Q: What surface does the binder cover on this serine hydrolase domain-containing protein from Bursaphelenchus?

Target: MSQNLGRKLKVLCLHGHHQNAARFREKTGGFRKALQSHAEFTFVDSPIQEGLEPPDGSSEETQTWFTTSPGKTYWRAEITGIYDGSFEKSVSFLDSYIKENGPFDGLLTFSQGAAFAHAILSQKKWDFKFIVYCCGFIAYNASTSINKDTITGLRTFHCINKDDKVIPNDLSEELATVFDSPKSVVKHYECGHCIPPIKLCKADFVEFFTEIRKEIQQRE

Starting binder: MTEREKIIDELEEEVYKAMYRVQWDEDDLYSSDNSEDTKKKVKKAYDDLKDARYRLRRFLFFN

Predicted structure:
Amino acid sequence: MSQNLGRKLKVLCLHGHHQNAARFREKTGGFRKALQSHAEFTFVDSPIQEGLEPPDGSSEETQTWFTTSPGKTYWRAEITGIYDGSFEKSVSFLDSYIKENGPFDGLLTFSQGAAFAHAILSQKKWDFKFIVYCCGFIAYNASTSINKDTITGLRTFHCINKDDKVIPNDLSEELATVFDSPKSVVKHYECGHCIPPIKLCKADFVEFFTEIRKEIQQRE
Amino acid sequence: MTEREKIIDELEEEVYKAMYRVQWDEDDLYSSDNSEDTKKKVKKAYDDLKDARYRLRRFLFFN
């Protein structure tokens, strides 16, 4: 019997670079099932199509939250292409989407989606109670400096996967340093570039979501 | 655009494609498909990414 923690959390999920909502939803099935008593997960496509074909030959459309400028190393995700409007387009899209489909209590974000979720905090448009950053990094071209005072009220969960071949762990550690605890959780998992398999992370997420649900229940 | 810049762009594109392959194949592996075929695809994707990164790093170091 689950605890009576009031309503489930409403979580908006932001996919990674060259993904889409349908694939992200499909590949997180076990995670969502195991946590279904705590949260409802909504998946959204970014508004920018990349045009890369999936490696398996499917006709699936792939998308991105913002584009990178030529000449920047992919390791730092340093982007000088903010002038092409891709970031602002995605911000405007997300604002409209949340107005139509929200409110949402927090975000579950992966890879470039996590970098996007961090970059948009400077907009100060949304009152998210938490953000999960999985395999995240700082996209320096997409944001101005964000000091610790700006972010100290936000609960964050950082998944840093030890075998991640795509986003070096030191970049995810750097992102985590932006948030000042006790409200920031940093966990290292034995997996690759993915949302951690539920068997590795279930207890951690149950604890995280339970604390947030208790806080919401006291205020509503 | 210079010839050096064109070569860097091509090498960076190969790194991005290899990263995408890793991400895609790992999605299968970690979402419940741990067959030997899937493990082989992931292993190859890791090797291809390592090779792509090496070629870019080598070019930048020597040019």

A: Mostly loops, including the target's His17 to Gln19, Leu52 to Asp56, Lys165, Val166 and Cys191 to Cys194, plus Arg23 and Lys27 on a helix. The binder's first helix makes most of the contact, and its second reaches Lys165 and Val166. All structures and binding outcomes here are computed, not measured.

Q: Each change is made to the reference, the best binder so far. In the first helix, Tyr16 rests against target Tyr74. Does Tyr16Asp tighten or loosen predicted binding?

A: It loosens it. Asp16 hydrogen-bonds to target His17 and His18, but binder Tyr20, Gln23 and Trp24 lose hydrogen bonds, which may outweigh the gain.

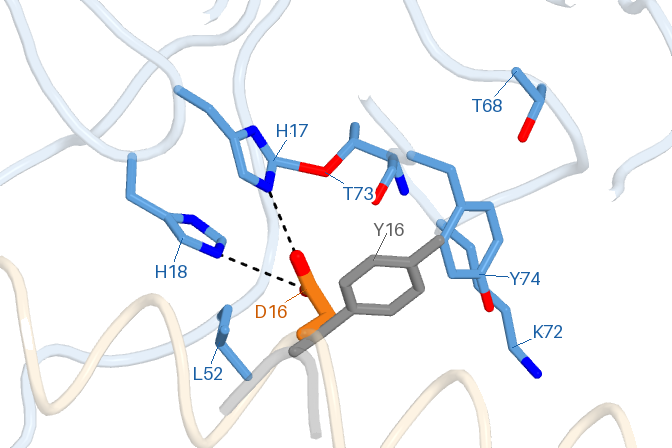
Tyr16Asp near target His17, His18 and Tyr74, with the old side chain gray, the new orange and the target blue. In every panel, a dashed line is a polar contact in that particular model; the text counts only contacts that most of the models share.

Q: Binder Arg21 touches target Pro55 and hydrogen-bonds to its backbone. Does Arg21Glu leave binding unchanged?

A: No, predicted binding falls. Glu21 keeps the contact but loses the bond, probably because glutamate cannot donate one to a carbonyl.

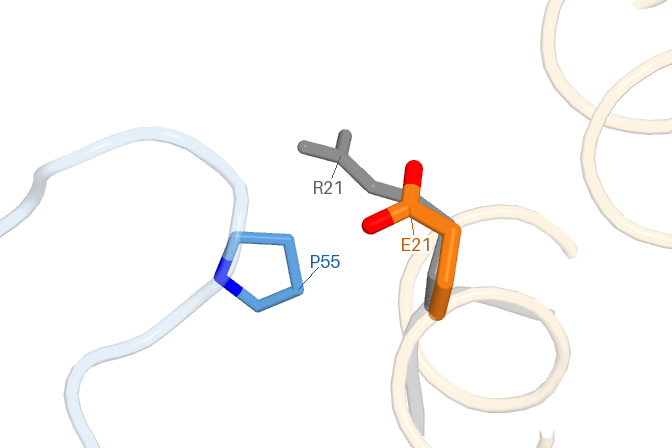
Arg21Glu beside target Pro55.

Q: Does Tyr16Asn, replacing the ring against target Tyr74, lose or gain affinity?

A: It is predicted to lose. Asn16 touches Tyr74 and bonds to target His18, but binder Tyr20 and Gln23 again lose hydrogen bonds, suggesting that a short residue here disturbs this reference's fit.

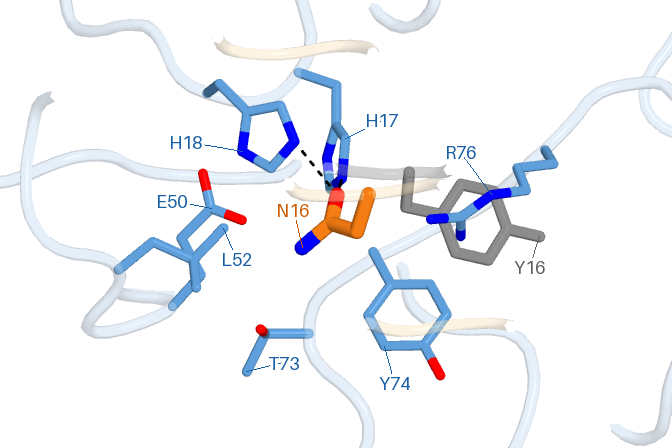
Tyr16Asn near target His17, His18 and Tyr74.

Q: In the second helix, Arg53 hydrogen-bonds to the backbone of target Lys165 and Val166. Does Arg53Trp bring stronger binding?

A: No, predicted binding is much weaker, and the complex cannot be modelled reliably. A rigid indole probably cannot reproduce arginine's bonds.

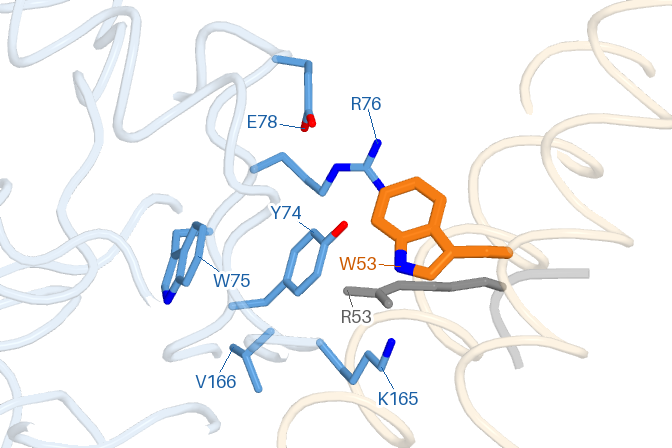
Arg53Trp near target Lys165 and Val166.

Q: Does Arg53Gln, at that same backbone contact, help or hurt?

A: It hurts predicted binding badly, again without a dependable structure. Glutamine can donate hydrogen bonds, so arginine's reach or charge may be what matters.

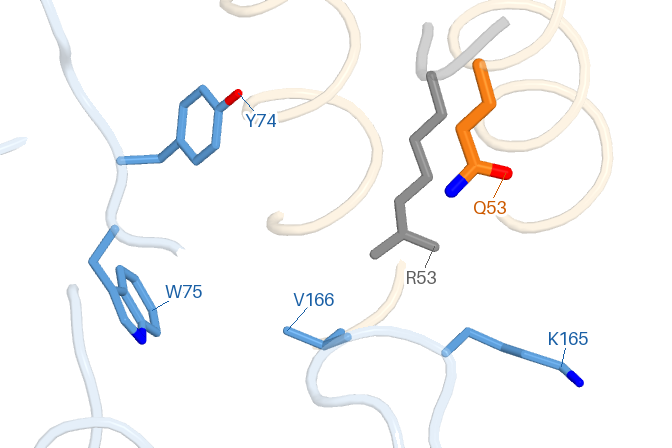
Arg53Gln near target Lys165 and Val166.

Q: Nearby, binder Leu49 lies against target Lys165. Where does Leu49Phe land relative to the reference?

A: Far below it in the predictions. The binder's placement becomes uncertain, perhaps because the ring is too bulky.

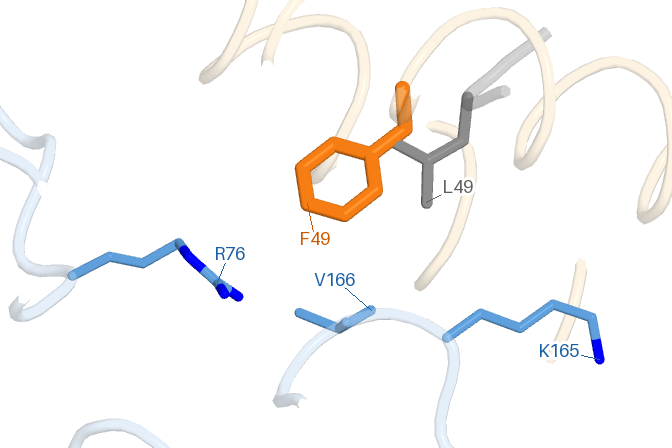
Leu49Phe near target Arg76, Lys165 and Val166.

Q: Asp25, in the first helix, has no steady target contact. Does Asp25Tyr tighten or loosen binding?

A: It tightens it, by the prediction, and this design becomes the reference. Tyr25 packs against target Pro55 and bonds to its backbone, while binder Trp24 gains a bond to target Asp56 and contact with Glu60. Aromatic rings pack well on proline, which may explain the gain.

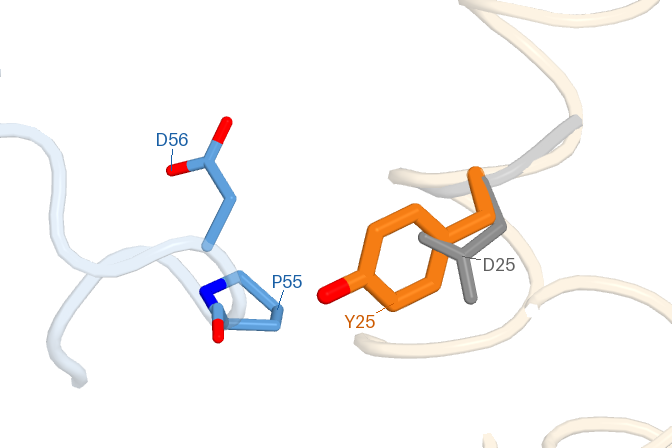
Asp25Tyr beside target Pro55 and Asp56.

Q: Binder Met19 only grazes target Val166. Does Met19Phe leave binding unchanged?

A: No, predicted binding drops sharply, and no trustworthy arrangement emerges. The space may suit a flexible chain better than a ring.

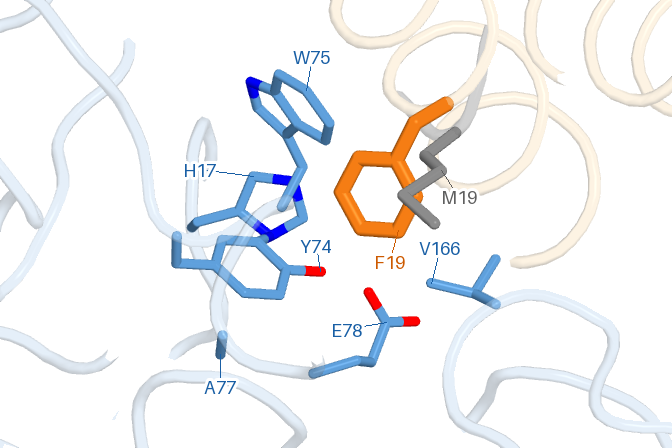
Met19Phe near target His17, Trp75 and Val166.

Q: Binder Gln23 hydrogen-bonds to target His193 and the backbone of His17. Does Gln23Lys lose or gain affinity?

A: It loses a great deal in the prediction, with no reliable complex. Lysine likely fits poorly, bringing a charge and lacking the amide's ability to both donate and accept hydrogen bonds.

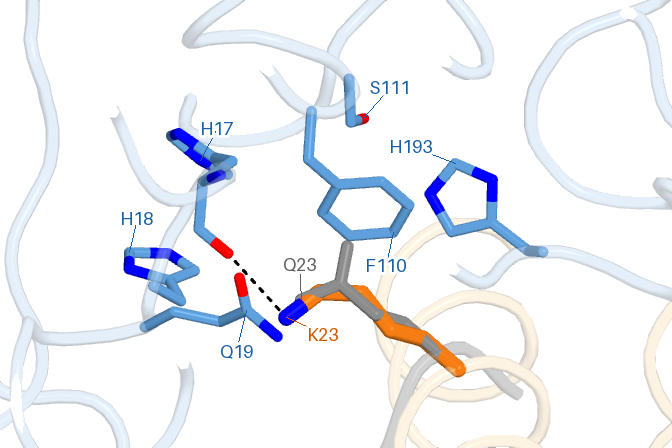
Gln23Lys among target His17, Phe110 and His193.

Q: Binder Val22 sits against target Val166. Does Val22Phe bring stronger binding?

A: No, modelled binding weakens. Phe22 also reaches target Lys165, but binder Gln23 loses both hydrogen bonds and binder Asp27 loses its bond to target Gln19. The extra bulk may displace the helix.

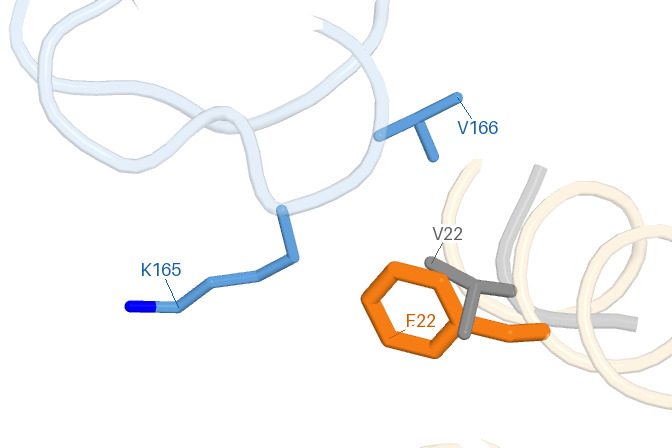
Val22Phe beside target Lys165 and Val166.

Q: Lys6, early in the first helix, makes no lasting target contact. Does Lys6Ile help or hurt?

A: Neither, as predicted binding stays about the same. Ile6 also stays clear of the target, and the reference keeps lysine.

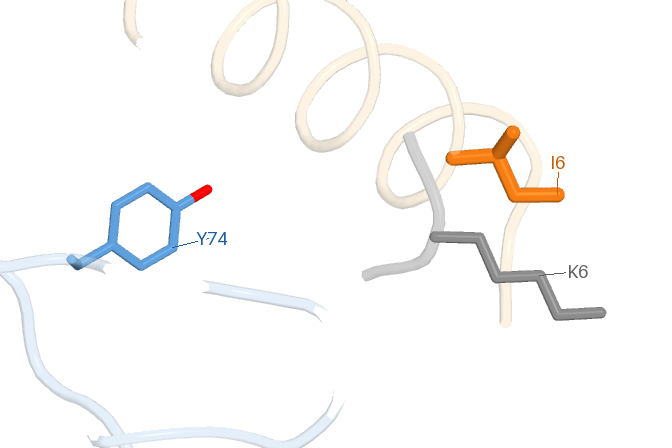
Lys6Ile with target Tyr74.

Q: Leu60, late in the second helix, just brushes target Arg76. Where does Leu60Gln land?

A: About on par in the predictions, so leucine stays. Gln60 makes no steady contact, and the lost one probably contributed little.

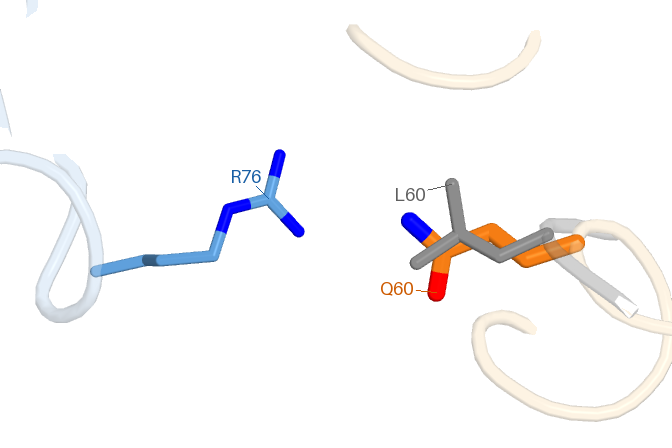
Leu60Gln with target Arg76.

Q: In the reference carrying Tyr25, binder Tyr16 has no steady contact. Does Tyr16Asp now tighten or loosen binding?

A: It tightens predicted binding greatly, making this the new reference. Asp16 bonds to target His17, His18 and the Trp75 backbone, and touches Tyr74. Binder Asp9 and Glu13 also engage Tyr74, and Asp9 reaches target Lys72, although binder Gln23, Trp24 and Tyr25 each lose a hydrogen bond.

Only Tyr25 separates this design from the earlier Asp16 one. It may seat the helix so that aspartate fits these polar groups better, so a change's value can depend on its background.

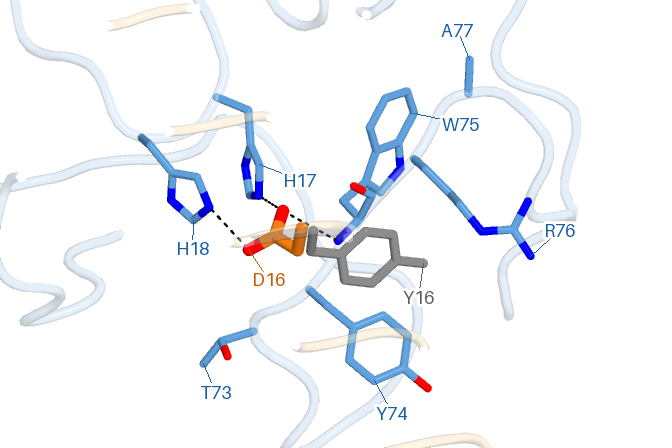
Tyr16Asp near target His17, His18, Tyr74 and Trp75.

Q: Binder Tyr20 nestles against target His18, Leu52, Pro54 and Pro55. Does Tyr20Ser leave binding unchanged?

A: No, predicted binding goes down. Ser20 hydrogen-bonds to His18 but misses the leucine and prolines, and that bond apparently cannot replace the ring's broad packing.

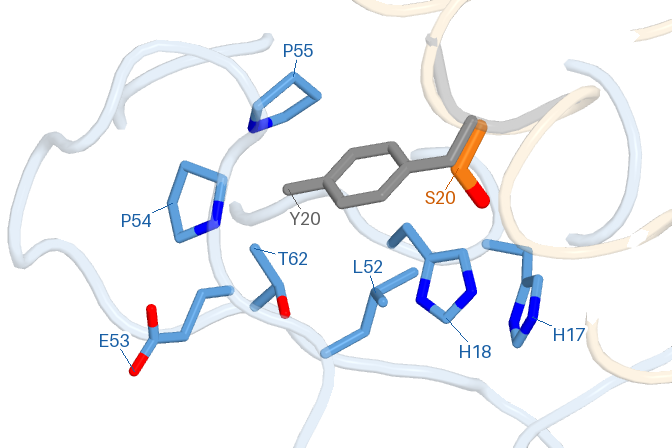
Tyr20Ser near target His18, Leu52, Pro54 and Pro55.

Q: Binder Glu12 touches target Tyr74 and forms a salt bridge with Arg76. Does Glu12Gln lose or gain affinity?

A: It is expected to lose. Gln12 touches target Ile79 instead, and binder Asp16 loses its bond to target Trp75. The negative charge probably helps hold this stretch against the loop.

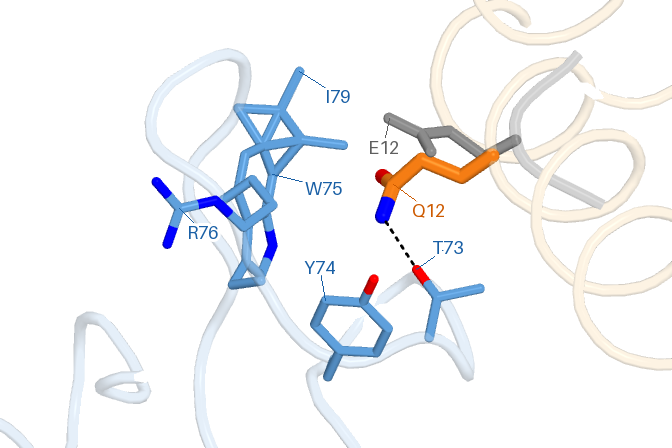
Glu12Gln near target Tyr74, Arg76 and Ile79.

Q: Binder Glu26 lies on target Gly192 and hydrogen-bonds to the His193 backbone. Does Glu26Met bring stronger binding?

A: No, computed binding is far weaker. Met26 still touches Gly192 but loses the bond, and distant binder Asp9 lets go of target Lys72 and Tyr74. Despite new contacts for binder Glu12, the helix seems to need that carboxylate anchor.

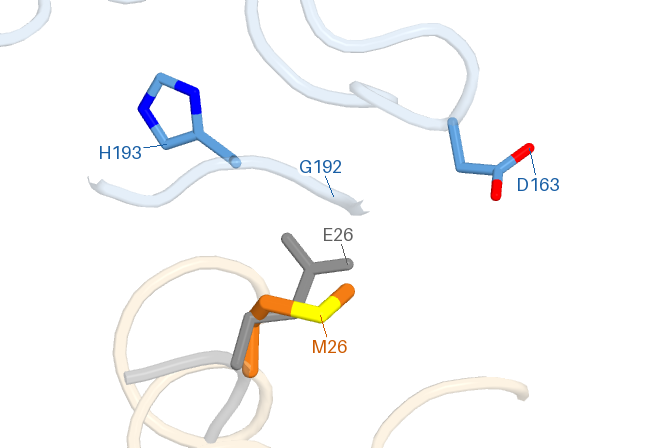
Glu26Met near target Asp163, Gly192 and His193.

Q: Binder Gln23 now bonds to the target's His17 backbone and touches Gln19, Phe110 and His193. Does Gln23Ala help or hurt?

A: It hurts predicted binding. Ala23 barely reaches His193, and binder Asp16 loses its bonds to target His17 and Trp75. Together with the lysine result, this suggests the site wants a neutral polar group long enough to fill it.

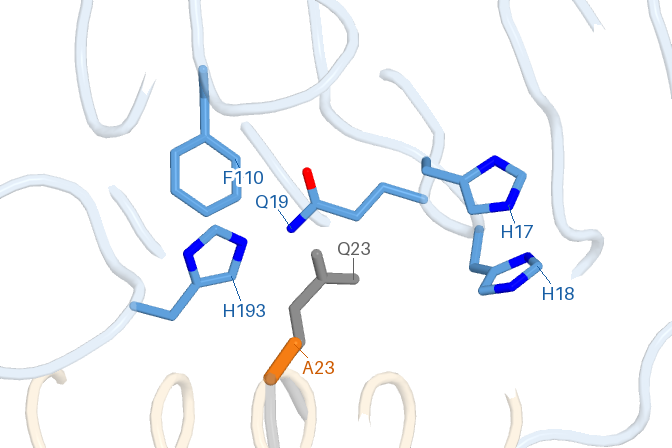
Gln23Ala among target His17, Gln19, Phe110 and His193.

Q: Which design is best overall?

A: The one carrying Tyr16Asp+Asp25Tyr, with a confidently modelled interface and predicted binding far better than the start.

Final binder: MTEREKIIDELEEEVDKAMYRVQWYEDDLYSSDNSEDTKKKVKKAYDDLKDARYRLRRFLFFN

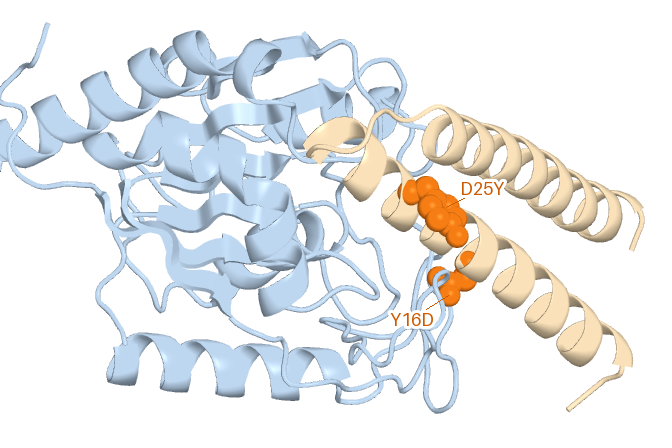
The final complex, with the target pale blue, the binder pale orange and the changed side chains as orange spheres.

Q: What does this target want from a binder?

A: The predictions favor a first helix with well-placed acids: Glu12 at target Arg76, Glu26 at the His193 backbone, and Asp16 at His17 and His18, the last favored only alongside Tyr25. They favor neutral Gln23 by target His17 and Phe110. The target's proline loop suits the binder's aromatic Tyr20 and Tyr25, along with Arg21. From the second helix, Arg53 appears essential for bonding to the backbone of target Lys165 and Val166.

Binder Trp24, Asp27, Asp28 and Tyr30 also carry modelled contacts, but their importance is untested, while positions 6 and 60 look tolerant. The predictions argue against phenylalanine at binder positions 19, 22 and 49, shrinking Tyr20 or Gln23, placing lysine at 23, and removing the charge at 12, 26 or 53 or reversing it at 21.